Designing a Minibinder for Mini-circle Protein

Target, Mini-circle protein: MTTWTAPEAQRVDEPTTGDERAMLQGWLDWHRQTLLSKCAGLTAEQLKVASAEPSNLTLLGLVRHMTEVERSWFRQRAAAQDVPDLYSSPDNPDGDFDDVAQADAEADLAAFRAELELADAAAAGLSLDSEFTGRRSQISVRWVYLHMIEEYARHNGHADLIRERIDGATGD

Starting binder: SKLTPKELLKFAREDYYNKPKYGKEAIEIAEKALNDSSLSKKEREELLKKAVKYLAFQDKQDGEPSLIIQEFGLYQ

Co-folded model of the target and the binder:
Amino acid sequence: MTTWTAPEAQRVDEPTTGDERAMLQGWLDWHRQTLLSKCAGLTAEQLKVASAEPSNLTLLGLVRHMTEVERSWFRQRAAAQDVPDLYSSPDNPDGDFDDVAQADAEADLAAFRAELELADAAAAGLSLDSEFTGRRSQISVRWVYLHMIEEYARHNGHADLIRERIDGATGD
Amino acid sequence: SKLTPKELLKFAREDYYNKPKYGKEAIEIAEKALNDSSLSKKEREELLKKAVKYLAFQDKQDGEPSLIIQEFGLYQ
């Protein structure tokens, strides 16, 4: 019997040239796969370890969080799709992280990969200048790409430290 | 001071009117708390708590600090 481990990432280097959309997409894709690279080769149990106390961050929690953030910004907000939330709710606002102990890591990683495809499909028909209503102002699709890159970069920094504390692996 | 259904509804309509899905649901909940004469005091209070949770979660989904806490000093 073979213990399941998280699949390898499929990273392509961040573009250094290209038009604005290609640059935004390529930088986003790099960071998406960087998160997956920090999970790669770990068991479901390892993905659930909160290794950076007092933080409750786990690698699986970060995957669940970014899945929900992808769904929220690209699909629910920018594309106005009527799709349900996954892990968090008004009664359980941190369910992405708080429920990792009961989570199915293989299913959650698969859901993340599927969400990336659905998010890209939702965004493909939208101009970067397309806008939707934010809290008190309009938000552009361009802003969503920048925000997602920022959020992944921050959380990938968390993932670097979490992974290192689990098994000593380092690197970008 | 204690937040009333009328005050909560005014706040929600002003800042969350076009916020799918939890902003709009909070408005509906606050409307029920204000307008449904069959509710007990306890039932109204539970609806108000629910509406506040929905507004706070809408702010979280929007990536913003919670407006309901800032506006009414509801520190946890």

All structures, and the effects of all mutations, are computed predictions rather than measurements.

1. Problem: How does the starting binder respond to D15->W + P65->D, in helix 1 and a loop? Solution: The modelled interaction stays about the same, so the start remains the working design. Tryptophan gives up D15's salt bridge to target R136 and finds no lasting partner, which suggests that the bridge is dispensable. Position 65 only grazes target R135 with either side chain.

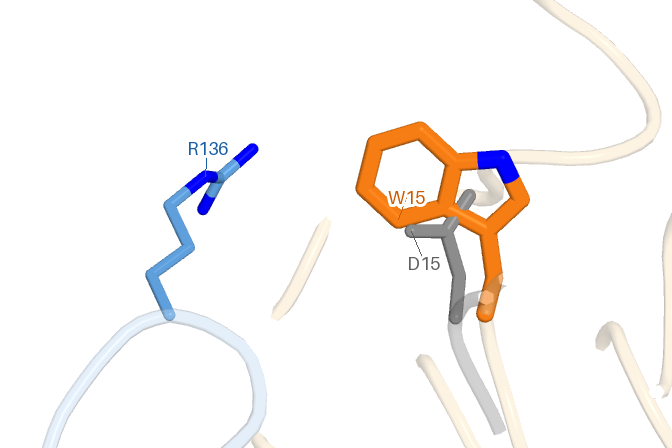
D15->W near target R136, with the old side chain gray, the new one orange and the target blue. Only one of the repeated predictions is pictured each time, with dashes for its possible hydrogen bonds; the description keeps to bonds found in a majority of the models.

2. Problem: What does F57->S + D62->Q, both in helix 3, do? Solution: This variant is expected to be a much weaker binder and is dropped. In the working design, F57 rests against target S88, S89, P90 and P93, while D62 forms a salt bridge with target R77. The variant cannot be placed reliably, but losing the ring, the charge or both is a plausible cause.

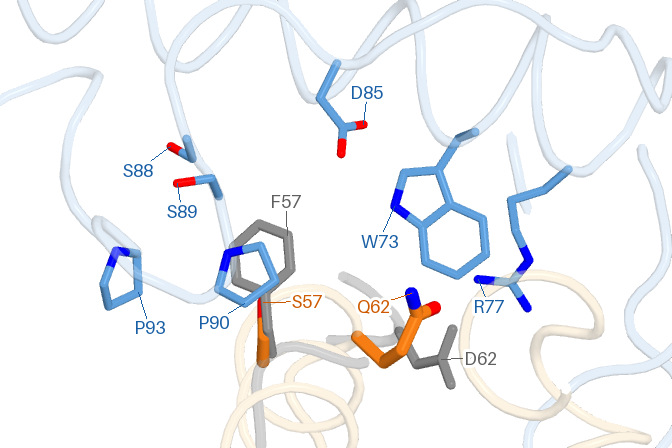
F57->S + D62->Q overlaid on the working design's pose, near target R77, P90 and P93.

3. Problem: How does K19->N + Y54->Q, in a loop and helix 3, compare? Solution: Predicted binding is essentially unchanged, and the variant is not kept. N19 loses the lysine's contact with target R135, but binder Y16 now meets that arginine, perhaps compensating. Glutamine lies against target P90 as Y54 did, so that contact does not require a ring.

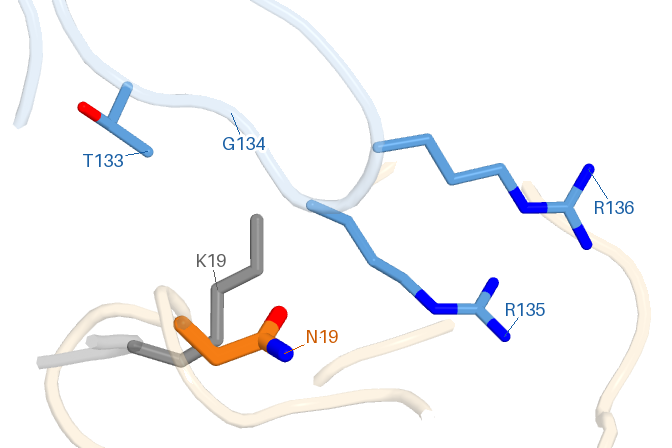
K19->N beside target T133, G134, R135 and R136.

4. Problem: What follows from F57->M + D62->M? Solution: The modelled interaction gets far weaker, and the working design stands. No trustworthy pose emerges. Methionine is hydrophobic, but it offers neither a flat ring for the target's prolines nor a charge for target R77, and either shortfall could matter.

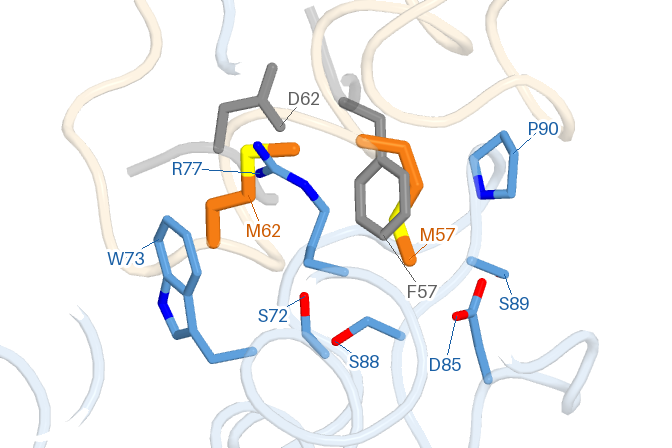
F57->M + D62->M with target W73, R77, S88, S89 and P90.

5. Problem: Where does D15->S + E64->K rank? Solution: It is about level in predicted strength and is not adopted. S15 hydrogen-bonds to target R136 in place of the salt bridge. Loop residue K64 still touches target R135 but cannot pair with its charge. Binder Y16 and the P65 backbone engage R135 as K19 leaves it, and binder N18 bonds to the target G134 backbone, possibly offsetting the lost bridges.

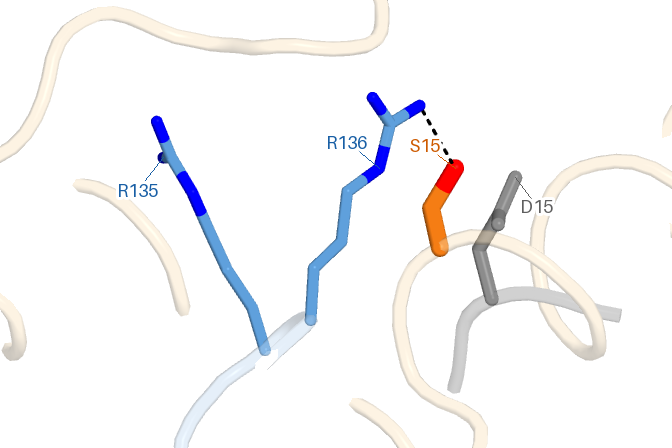
D15->S next to target R135 and R136.

6. Problem: What is the effect of K60->V + Q61->N in helix 3? Solution: A weaker binder is expected, so neither mutation stays. K60 lies against target P93 and hydrogen-bonds to its backbone, whereas Q61 only brushes the target. Valine's side chain cannot donate that bond, a possible explanation, although the variant's pose is uncertain.

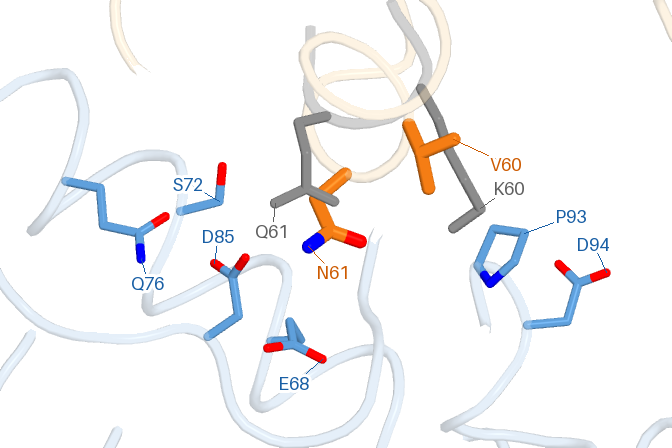
K60->V + Q61->N with target S72, Q76, P93 and D94.

7. Problem: How does Y22->R + F57->Q, spanning helices 2 and 3, fare? Solution: Predicted binding weakens sharply, and the variant is discarded. Y22 hydrogen-bonds to target D85 and, like F57, contacts target P90. Replacing both rings with flexible polar chains probably undermines this patch, though there is no dependable pose to inspect.

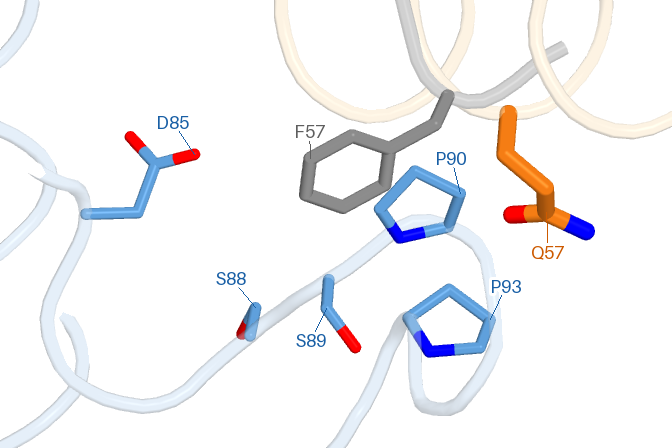
F57->Q overlaid on the working design's pose, beside target S88, S89, P90 and P93.

8. Problem: What happens with Y16->G + Y54->H, in a loop and helix 3? Solution: The modelled interaction gets stronger, and this becomes the working design. H54 keeps the contact with target P90. Y16 had no stable partner and G16 merely grazes target R135, but its neighbors shift: the D15 backbone and Y17 engage R135, K19 moves to target T133, and E64 stops packing against R135. Glycine's flexibility may let the loop settle, though its effect cannot be separated from histidine's.

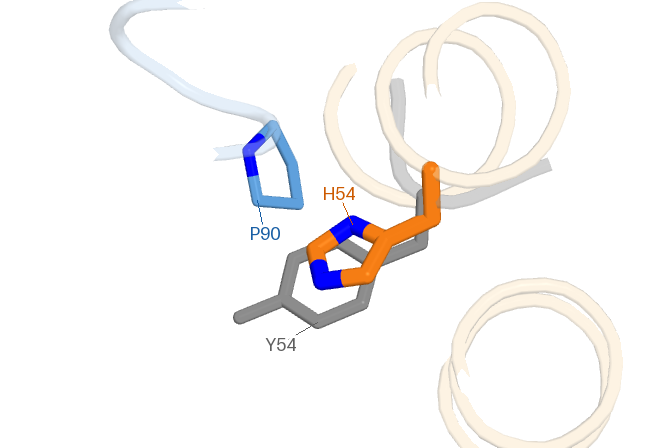
Y54->H beside target P90.

9. Problem: What does F57->D + D62->L do to this working design? Solution: It is expected to be a far weaker binder and is set aside. Aspartate puts a charge where a ring met the target's prolines, and leucine cannot keep D62's salt bridges, now to target R77 and R135. These are likely reasons only, since the variant's placement is unresolved.

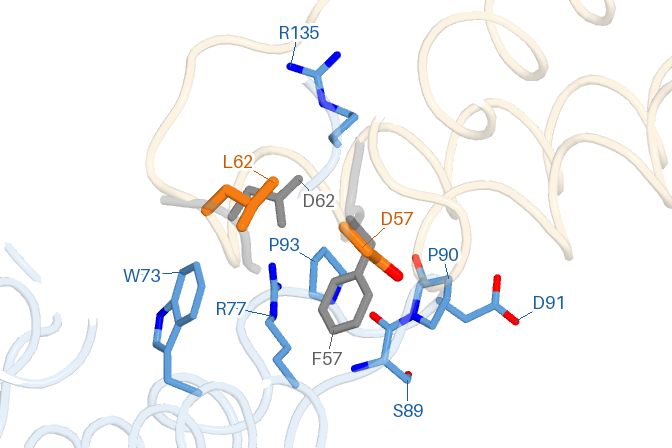
F57->D + D62->L overlaid on the working design's pose, near target R77, P90, P93 and R135.

10. Problem: How does P20->V + L67->F, in a loop and helix 4, perform? Solution: A stronger binder is predicted, and both mutations are carried forward. P20 had no consistent contact, whereas valine nestles against target G134 and R135. F67 also lies against R135, which leucine only skimmed. Closer packing around this arginine may outweigh the loss of its salt bridges to binder D59 and D62, and of Y22's packing against target D85.

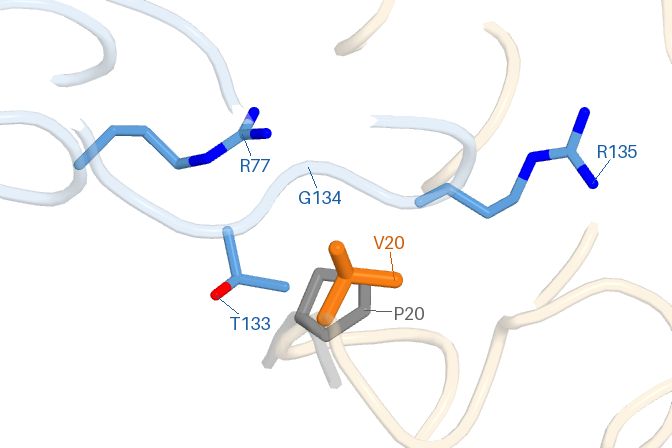
P20->V with target R77, T133, G134 and R135.

11. Problem: What comes of F57->W + Q61->L? Solution: The modelled interaction gets weaker, so the working design is retained. Tryptophan reaches the same target residues as phenylalanine, and position 61 still hardly meets target S72 and W73. The contacts do not explain the decline.

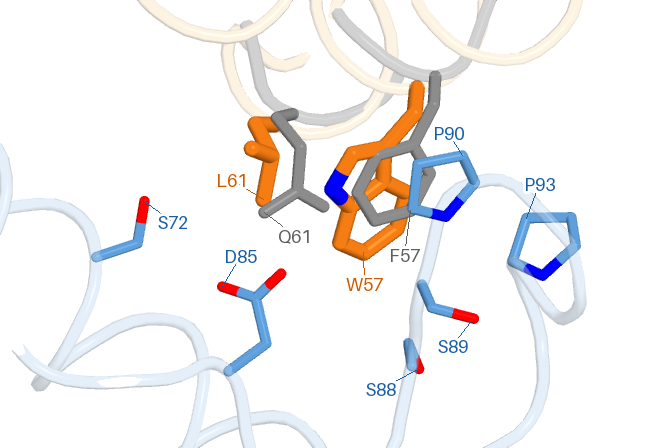
F57->W + Q61->L near target S72, S88, P90 and P93.

12. Problem: How does V20->W + H54->L compare? Solution: Expected binding is much weaker, and the pair is rejected. W20 leaves target G134 and R135 for R77, F132 and T133, bonding to the T133 backbone. L54 still meets target P90, and binder D15 and D59 gain salt bridges to target R135. Tryptophan may be too bulky for valine's site, but the leucine could also be responsible.

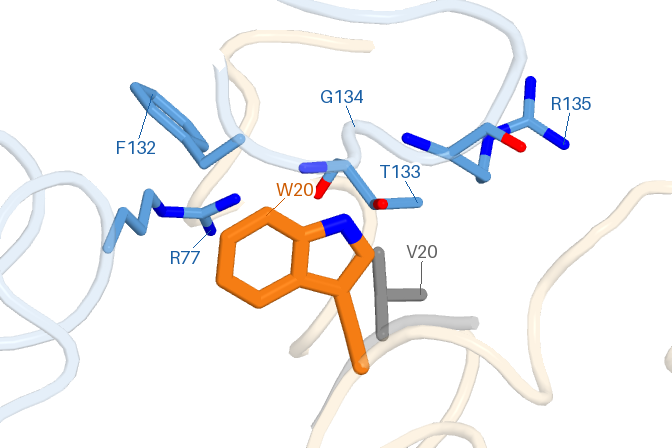
V20->W among target R77, F132, T133, G134 and R135.

13. Problem: What results from Y17->F + F57->V, in a loop and helix 3? Solution: The variant is expected to be a weaker binder and goes no further. F17 keeps tyrosine's contact with target R135, but the smaller V57 no longer reaches target S88. Binder K53 loses its bridge to target D91, V20 leaves target G134, and packing around target P93 is reshuffled. Poorer coverage of the proline loop may contribute, as may the missing hydroxyl at position 17.

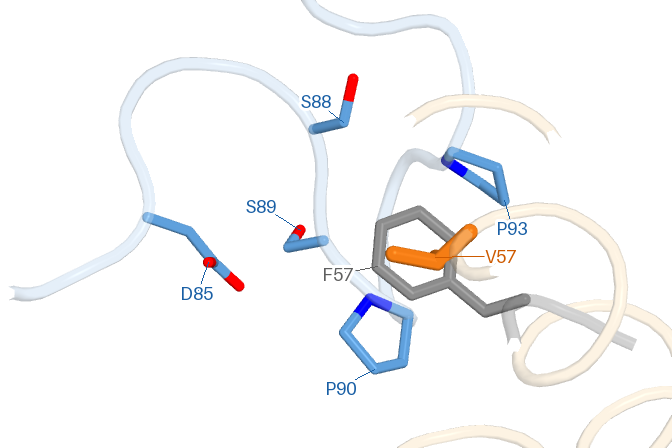
F57->V beside target S88, S89, P90 and P93.

14. Problem: What do the loop mutations G16->K + Y17->F do? Solution: They weaken the modelled interaction and are left behind. Both new side chains rest against target R135, which also gains salt bridges from binder D15 and D59, while V20 loses target G134. Added contacts evidently guarantee nothing, and the cost may lie in losing glycine's flexibility or tyrosine's hydroxyl.

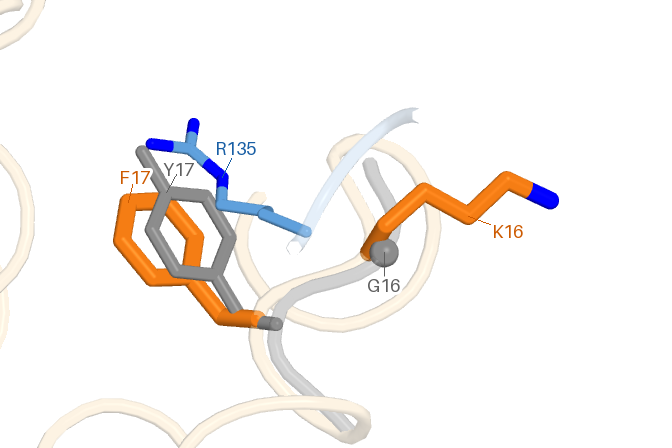
G16->K + Y17->F around target R135.

15. Problem: How does D15->N + K60->R fare? Solution: The modelled interaction gets stronger, making this the working design. N15 preserves the backbone hydrogen bond to target R135. In the previous working design K60 simply rests on target P93; arginine also bonds to that residue's backbone and forms salt bridges with target D94 and D96. Its broad, positive guanidinium group suits this acidic patch and is the likelier contributor, though it is not tested alone.

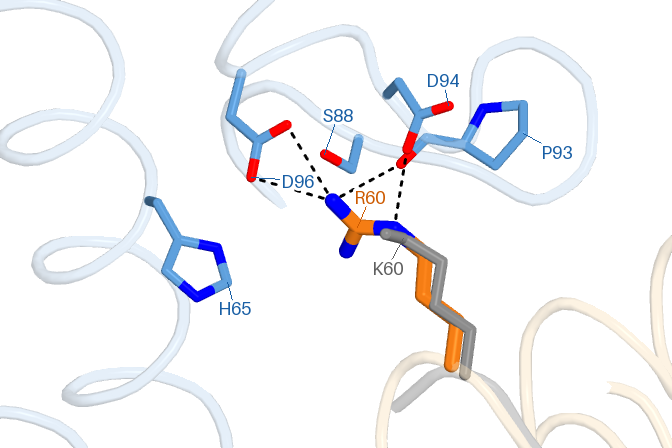
K60->R with target P93, D94 and D96.

16. Problem: What is the outcome of K53->N + D62->L in helix 3? Solution: A much weaker binder is predicted, and the working design holds. The salt bridges from K53 to target D91 and from D62 to target R77 vanish. N53 scarcely reaches target P90, L62 leans on target W73, and binder F67 loses target R135. The hydrophobic contact and a new bridge from binder E64 to target R136 apparently cannot make up the loss.

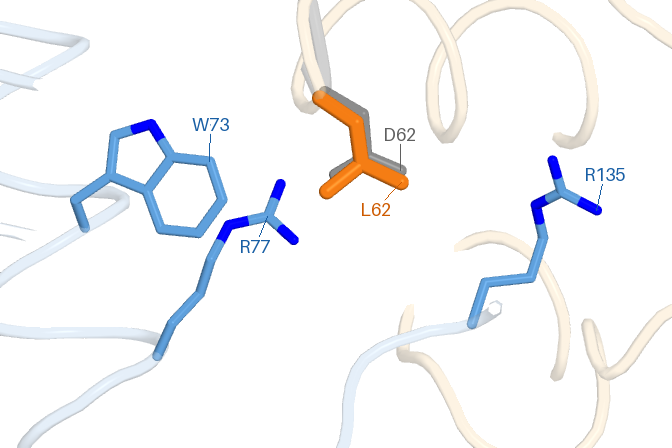
D62->L near target W73, R77 and R135.

17. Problem: Where does V20->E + F57->Y rank? Solution: Its modelled interaction is far weaker, so it is not kept. E20 gives up target G134 but pairs with target R77 and bonds to the R135 backbone. Y57 retains the ring's contacts and adds hydrogen bonds to target D85 and the S88 backbone. Other polar contacts form too, yet binder K53 loses target D91 and F67 loses target R135. Those losses, or the cost of stripping water from the new polar groups, may outweigh the gains.

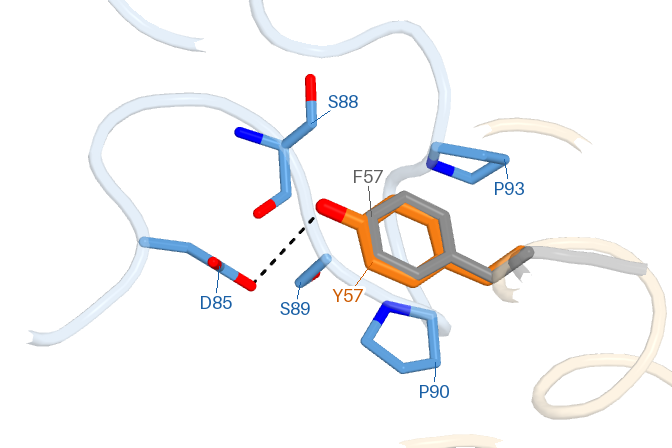
F57->Y with target D85, S88, S89, P90 and P93.

The best design is variant 15, expected to be a far stronger binder than the start. It carries D15->N + Y16->G + P20->V + Y54->H + K60->R + L67->F.

Final binder: SKLTPKELLKFARENGYNKVKYGKEAIEIAEKALNDSSLSKKEREELLKKAVKHLAFQDRQDGEPSFIIQEFGLYQ

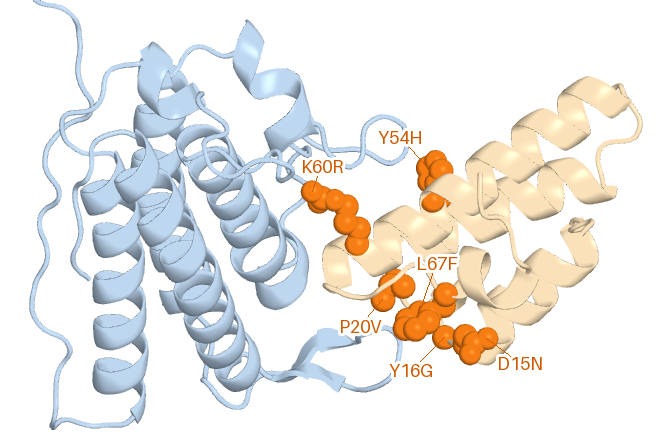
The final complex, with the target pale blue, the binder pale orange and side chains that differ from the start as orange spheres.

The predictions favor a binder that covers the target's S88 to D96 stretch and packs around target R135. On the first surface, they favor phenylalanine at binder position 57, flanked by Y22 and H54, with complementary charges nearby: K53 for target D91, R60 for target D94 and D96, and D62 for target R77. Around target R135, they favor a flexible G16, a compact hydrophobic V20 and aromatic Y17 and F67, while acids at binder positions 15 and 64 seem optional.

The predictions disfavor replacing F57 or removing D62's charge, since every such variant ranks lower. They also argue against a bulky or acidic residue at position 20 and a short nonpolar one at position 60. Because the mutations come in pairs, each of these single-position preferences remains an inference.